# Side-chain edits in a minibinder for a mycobacterial LysR substrate-binding domain

## The starting design

The starting design was a 63-residue minibinder modelled against a LysR substrate binding domain protein from Mycobacterium. Every structure and binding effect described here was computed, and none of the binders was made or assayed.

Target sequence: MILTATNSEHAIAAVRGGAADLGFVENPGPPKGLGSCVVGHDELVIVVPPGHKWTRRAHPVSAGELAQTPLVTREPRSGIRDSLTVALRQVLGDDVRQASPVLELSSAAAMRAAVLAGAGPAAMSRLAVADDLAVGRLSAVPVPELDLRRQFRAIWVGGRTPPAGAIRELLSHIRSG

Starting binder sequence: MSRKEILEKFRSEVTSEMWEVYGRRILLYLFEIVDKYGVDIEISVFDNKGKLKSKLKVESENR

A model of the two together, with the target as the first chain:
């Protein structure tokens, strides 16, 4: 049995091509032509330092305002950056133009430091910032127009149920634990 | 490579937050499955550009 831990595009290719028996993907929706099941959840959160103007105003941040705001971002082709772009397109259309990033950074730690230093807001994984949100080091800003939910999916070649035996039992453990 | 070393190497090489949160549990269940079914499993870890970083072989202890 061969597993792959990679980005969603390469995981799909590996499973389709028979290089892996089981893969995992982070995007919403099942990949075309593959069996899949949800095994985990995340969401993007727009984070700012405490006291940021977006935390002190009565009206929520719109998708348009977010798109026009220079953000602290990850590198191109990161799943986080791509997920935000997809969510914005779903609301504003495929031709939406996002403002240029204020910074492009290659780690969650660097992004948190830049946000704390006031460089700009960021879209980050709730899983990556859960502790910061809980202790108030960062504040979450709602953007109600956007669907920022993400799913972690197992994928395999075949029908709606995974192959009997080791793969099925593994996925049963993952989903129940 | 020991199962502890496999966990550490896997953790150090994955770059996704969801893999960081769920990956250890997946590997622990994998170890149980390997032993239960008497199979060997190969885990391939790739970077964001699709380049292979490592192959981690998990062998059954029931051979």
């Amino acid at each position: 049995m061969i597993l792959t831990a990679t980005n969603s595009e390469h995981a799909i290719a590996a499973v389709r091509g028979g290089a892996a028996d089981l893969g995992f993907v982070e995007n919403p929706g099942p990949p075309k032509g593959l069996g899949s099941c949800v095994v985990g959840h995340d969401e993007l959160v727009i984070v700012v330092p405490p006291g940021h103007k977006w935390t002190r105003r009565a009206h929520p941040v719109s998708a348009g305002e977010l798109a026009q705001t220079p953000l602290v971002t990850r590198e191109p082709r990161s799943g986080i950056r791509d997920s935000l772009t997809v969510a914005l397109r779903q609301v504003l259309g495929d031709d939406v133009r996002q403002a240029s990033p204020v910074l492009e950074l290659s780690s969650a730690a660097a992004m948190r430091a830049a946000v704390l230093a006031g460089a700009g807001p960021a879209a980050m994984s709730r899983l990556a910032v859960a502790d910061d949100l809980a202790v108030g080091r960062l504040s979450a800003v709602p953007v109600p127009e956007l669907d920022l939910r993400r799913q972690f999916r197992a994928i395999w070649v075949g029908g709606r149920t995974p192959p009997a035996g080791a793969i099925r039992e593994l996925l049963s453990h993952i989903r129940s634990g | 490579m020991s199962r502890k070393e496999i966990l550490e190497k896997f953790r150090s090489e994955v770059t996704s937050e969801m893999w960081e949160v769920y990956g250890r549990r997946i590997l622990l269940y994998l170890f149980e499955i390997v032993d239960k079914y008497g199979v060997d499993i190969e885990i391939s870890v790739f970077d964001n550009k699709g380049k292979l970083k490592s192959k981690l072989k998990v062998e059954s202890e029931n051979r």

The binder sat on the target mainly through its second helix and first strand. Early in the helix, Met18, Trp19 and Tyr22 gathered around the target's Phe152, while Glu17 formed a salt bridge with the target's Arg74. The rest of the helix lay along the target helix containing Ala166 to Ile174. The strand paired, backbone to backbone, with the target's Met1, Leu3 and Ala5.

Each design was made from, and compared with, the parent sequence, meaning the best binder up to that point.

## Y29M and S44T

The binder's helical Tyr29, which rested on the target's His173 and Ile174, became methionine. Ser44, whose backbone paired with the target's Leu3 and Ala5, became threonine. The design ranked about level with the parent sequence, which was kept. Met29 held the same contacts and Thr44 added hydrogen bonds to the target's Leu3 and Thr4, but Glu17 lost its salt bridge. Gains and losses may have cancelled.

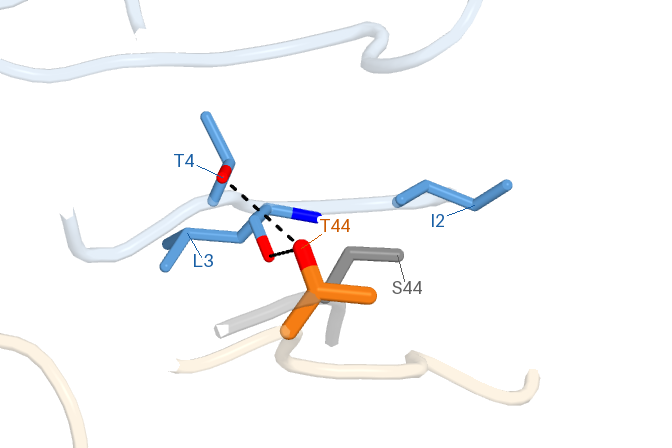
S44T beside the target's Ile2, Leu3 and Thr4, with the old side chain gray, the new one orange and target residues blue. In every panel, a dashed line is a polar contact in that particular model; the discussion ignores those that don't recur across predictions.

## K36Y

Lys36, late in the binder's second helix, lay against the target's Glu169 and formed a salt bridge with it. Changing it to tyrosine was predicted to be harmless but brought no gain, and the edit was dropped. Tyr36 found no lasting contact, suggesting that the salt bridge had contributed little.

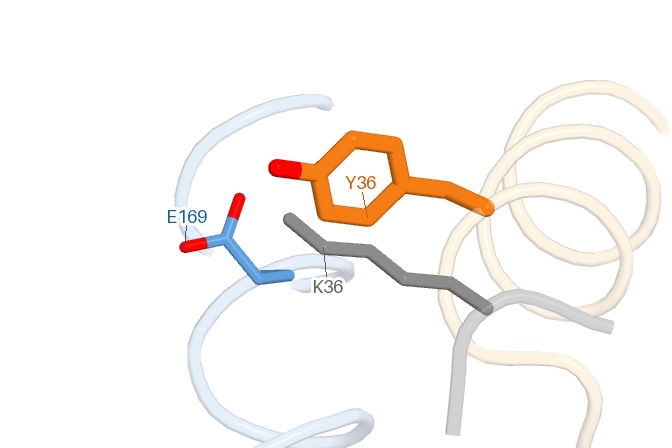
K36Y and the target's Glu169.

## Y37E

The neighbouring Tyr37 covered the target's Gly165 and Ala166 and hydrogen-bonded to its Glu169. With glutamate there, predicted binding was essentially unchanged, and the parent sequence stayed. Glu37 gave up those contacts and sat near the like-charged Glu169, while the binder's Ile26 exchanged the target's Ile174 for Phe152. This end of the helix appeared forgiving.

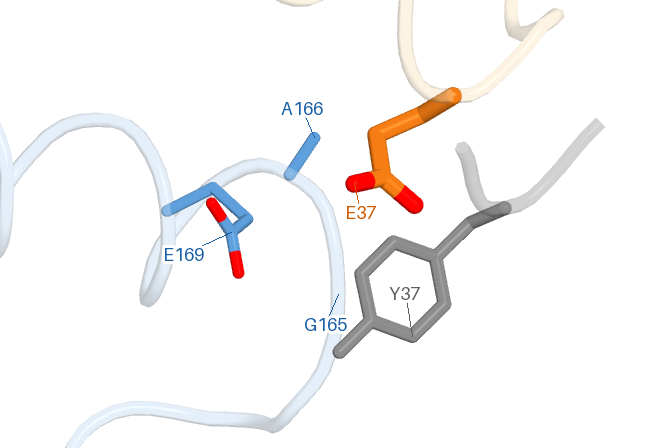
Y37E with the target's Gly165, Ala166 and Glu169.

## W19P

Trp19, near the start of the second helix, nestled against the target's Ala5, Phe24 and Phe152. Its replacement by proline was predicted to destabilize the complex severely and was rejected. The variant could not be placed reliably on the target. Proline removes a broad aromatic surface and lacks a backbone amide hydrogen, so lost packing, a disturbed helix or both could have been responsible.

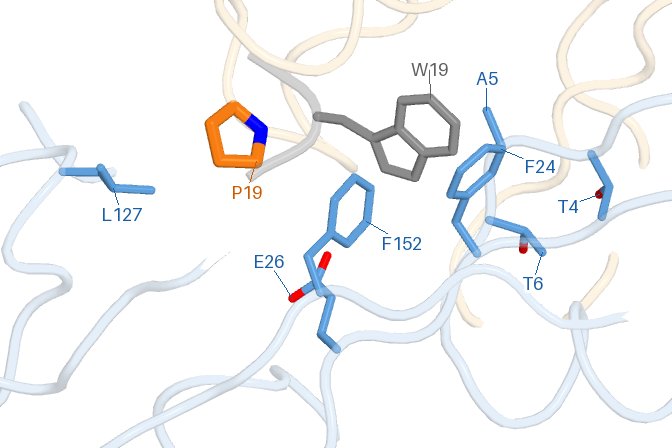
W19P laid onto the parent's pose, near target residues including Ala5, Phe24 and Phe152.

## E17Q and D47S

Glu17, which paired with the target's Arg74 and touched its Ser125 and Ala128, became glutamine. The binder's loop residue Asp47, which only grazed the target's Thr6, became serine. The modelled interaction hardly changed, and neither edit was retained. Gln17 leaned on the target's Ile80 instead, and Ser47 made only faint contacts with its Thr6, Asn7 and His10. The salt bridge therefore seemed dispensable in this combination.

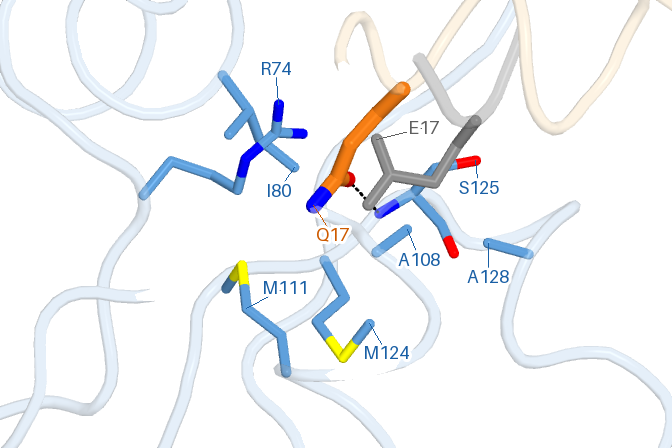
E17Q among target residues including Arg74, Ile80, Ser125 and Ala128.

## D40E

Asp40, in the binder's first strand, merely brushed the target's Met1. Lengthening it to glutamate left the ranking much the same, so the parent sequence stood. Glu40 remained just as marginal, and a new contact between the binder's Asn48 and the target's Glu75 brought no evident benefit.

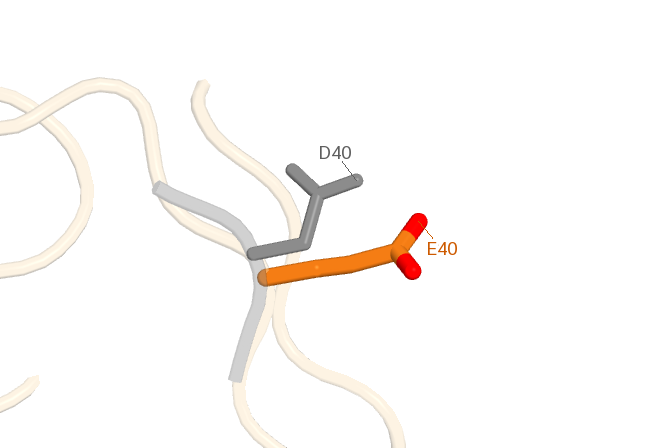
D40E, with no target residue near enough to draw.

## D40W

The same Asp40 was next changed to tryptophan, replacing a small acid with a large aromatic ring. This edit was predicted to be neutral and was not adopted. Trp40 scarcely reached the target's Met1 and apparently found no surface against which to bury itself.

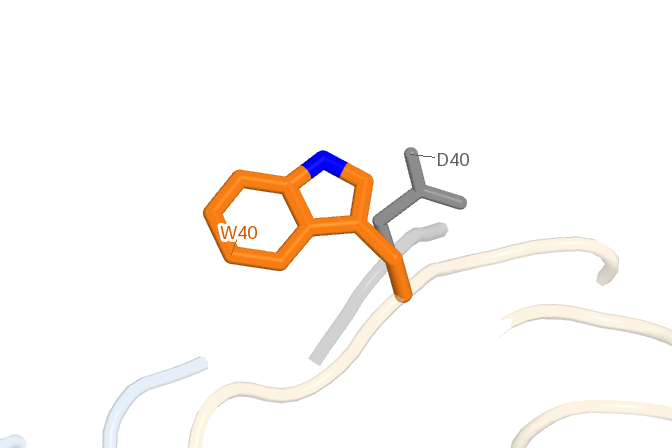
D40W, with no target residue within drawing range.

## D40R

Arginine reversed the charge of Asp40 beside the target's Met1. Predicted binding was neither stronger nor weaker, and aspartate stayed. Arg40 also made only glancing contact. Indifference to both size and charge suggested that this side chain lay outside the working interface.

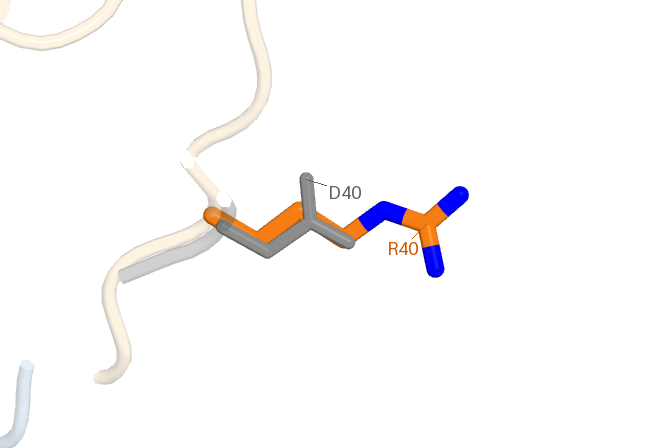
D40R, shown without target residues because none lies close enough.

## K49R

Lys49, in a binder loop beyond the strand, lightly touched the target's His10. The arginine design ranked alongside the parent sequence and did not replace it. Arg49 had no persistent target contact, so exchanging one long cation for another probably altered little.

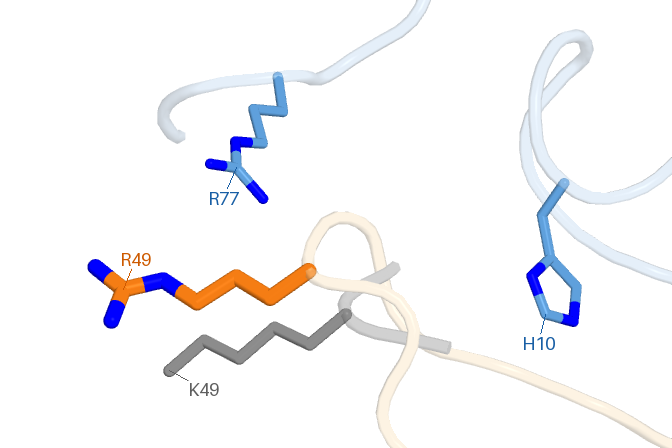
K49R with the target's His10 and Arg77.

## Y29E

Tyr29, lying on the target's His173 and Ile174, was changed to glutamate. Predicted binding became much stronger, and this design became the parent sequence. Glu29 touched the same residues, while the binder's Phe46 gained contact with the target's His10. A carboxylate might suit the neighbouring histidine better than tyrosine or methionine did, but no specific polar bond appeared, and the contacts did not explain so large a gain.

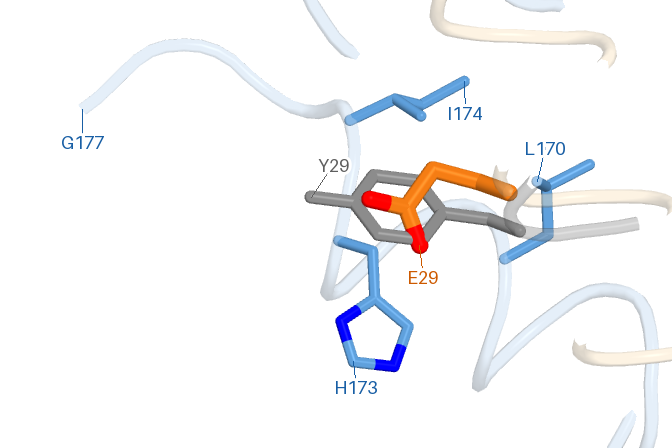
Y29E beside the target's Leu170, His173, Ile174 and Gly177.

## E29L and G50P

Glu29, against the target's His173 and Ile174, became leucine, and the binder's loop residue Gly50, which skimmed the target's Thr6 and Asn7, became proline. The design ranked far lower and was discarded. The binder shifted, with Leu29 meeting the target's Leu170 and His173, and Pro50 its Thr6. Despite new contacts elsewhere, the binder's Phe10 and Trp19 lost the target's Ala5, and Ile41 lost the target's Met1. Either removing the glutamate or stiffening the loop could have caused the damage.

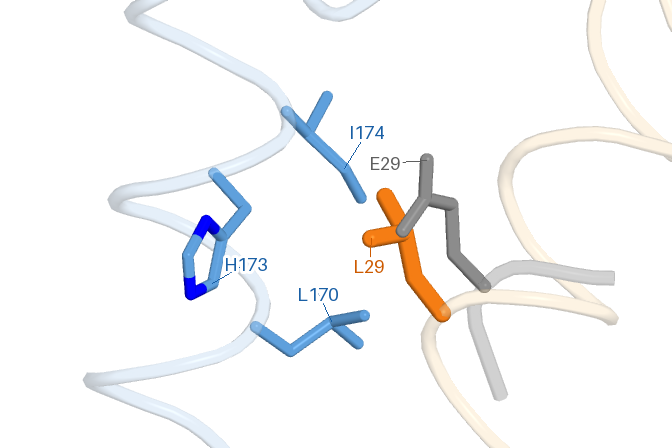
E29L with the target's Leu170, His173 and Ile174.

## Y22F and V45M

The binder's helical Tyr22 packed against the target's Gly40 and Phe152 and hydrogen-bonded to the backbone of its His41. It became phenylalanine, while the strand residue Val45, barely touching the target's Ala5, became methionine. The modelled interaction got much weaker, and both edits were dropped. Phe22 still packed but had no hydroxyl for the hydrogen bond, and Met45 only grazed the target's Phe24. The pose moved, and the binder's Phe46 lost its backbone bond to the target's Ala5 and its contact with His10. The missing hydroxyl and the longer strand side chain were both plausible causes.

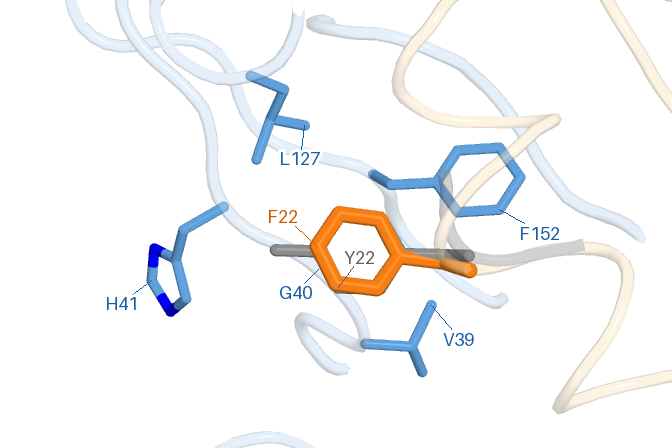
Y22F near the target's Val39, Gly40, His41, Leu127 and Phe152.

## E42M and I43E

In the binder's strand, Glu42 made backbone hydrogen bonds with the target's Met1 and Leu3, and Ile43 rested on that leucine. They became methionine and glutamate, respectively. The pair was predicted to be very harmful and was not carried forward. In the displaced pose, neither new residue held a target contact, and Ser44 lost its backbone bond to the target's Leu3. A charge facing a hydrophobic leucine may have disrupted the strand pairing, although I43E was never examined alone.

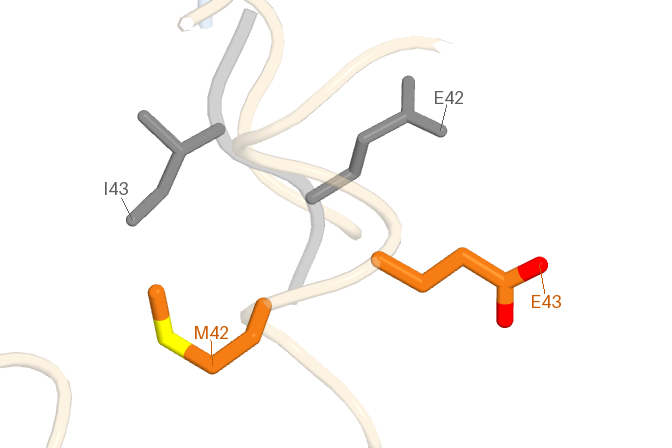
E42M and I43E, with the old binder laid onto the new pose and no target residue close enough to draw.

## V21Y and K49N

The binder's helical Val21, which touched the target's Leu127, became tyrosine, and Lys49, now grazing the target's Asn7, became asparagine. The design ranked higher and took over as the parent sequence, retaining Glu29. Tyr21 stayed on Leu127, while Asn49 only brushed the target's Asn7 and Arg77. The larger ring may have covered the leucine more fully, but the two edits' contributions could not be separated.

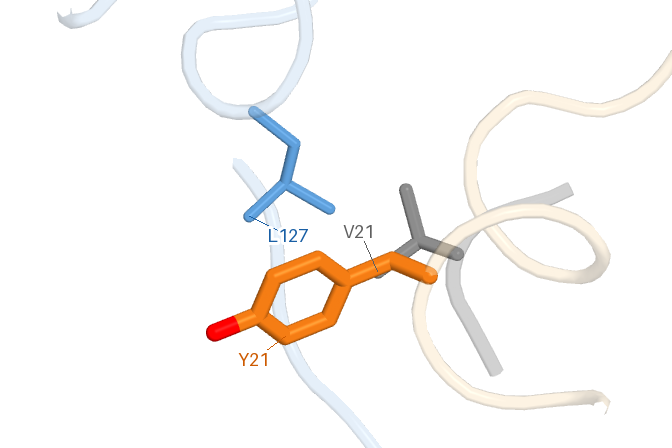
V21Y and the target's Leu127.

## S16N and E17D

The binder's loop residue Ser16, hydrogen-bonded to the target's Glu26, became asparagine. Glu17, bridging to the target's Arg74 and touching its Ile80 and Ser125, was shortened to aspartate. Predicted binding was weaker, so the parent sequence was kept. Asn16 preserved its bond and added another to the target's Thr6 backbone. Asp17 switched its salt bridge to the target's Arg150 but lay near the target's acidic Glu26 and Asp42. Since glutamine had been tolerated here, repulsion seemed a likelier cause than losing Arg74, though S16N may have contributed.

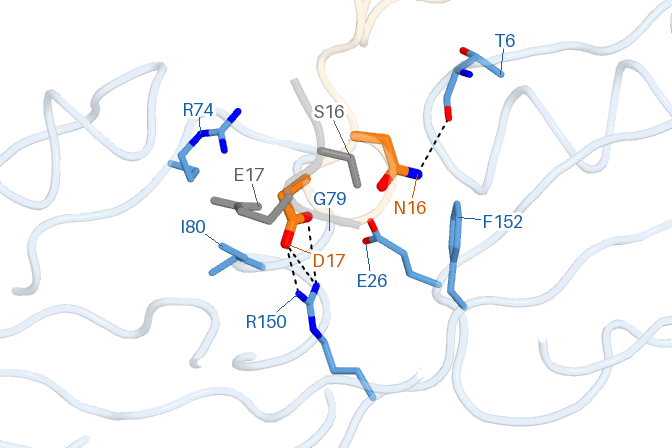
S16N and E17D among target residues including Thr6, Glu26, Arg74, Ile80 and Arg150.

## K36E

Lys36, still paired with the target's Glu169, was changed to glutamate. The reversal was predicted to be harmless but offered no advantage and was set aside. Glu36 faced a like charge, and Tyr37 lost its hydrogen bond to Glu169. As with K36Y, the result suggested that little depended on this charge pair.

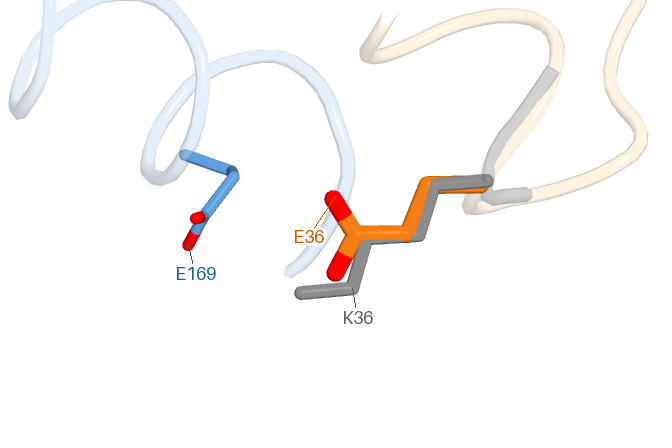
K36E next to the target's Glu169.

## What the target wants from a binder

The best design carried V21Y, Y29E and K49N. It ranked far higher than the starting design, and its interface was predicted with confidence.

Final binder sequence: MSRKEILEKFRSEVTSEMWEYYGRRILLELFEIVDKYGVDIEISVFDNNGKLKSKLKVESENR

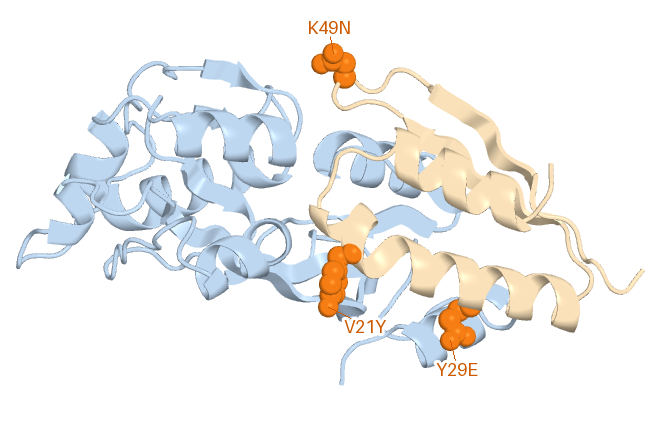
The final complex, with the target pale blue, the binder pale orange and side chains that differ from the start as orange spheres.

The predictions favored a helix and a paired strand working together. On the helix, they supported keeping the large aromatic Trp19 against the target's Ala5, Phe24 and Phe152, and probably Tyr22, whose hydroxyl could reach the target's His41 backbone. The binder's Met18, Ile26, Leu30 and Ile33 supplied further hydrophobic packing, although they were never varied. Glutamate at position 29, beside the target's His173, was the clearest improvement. Tyrosine at 21, over the target's Leu127, was favored together with asparagine at 49.

On the strand, the predictions favored preserving the backbone bonds from binder positions 42, 44 and 46, probably with a hydrophobic side chain at 43 facing the target's Leu3. Positions 36, 37 and 40 tolerated very different side chains without gain. The predictions argued against proline at 19 and, less certainly because they came in paired edits, against aspartate at 17, phenylalanine at 22, leucine at 29, glutamate at 43, methionine at 45 and proline at 50.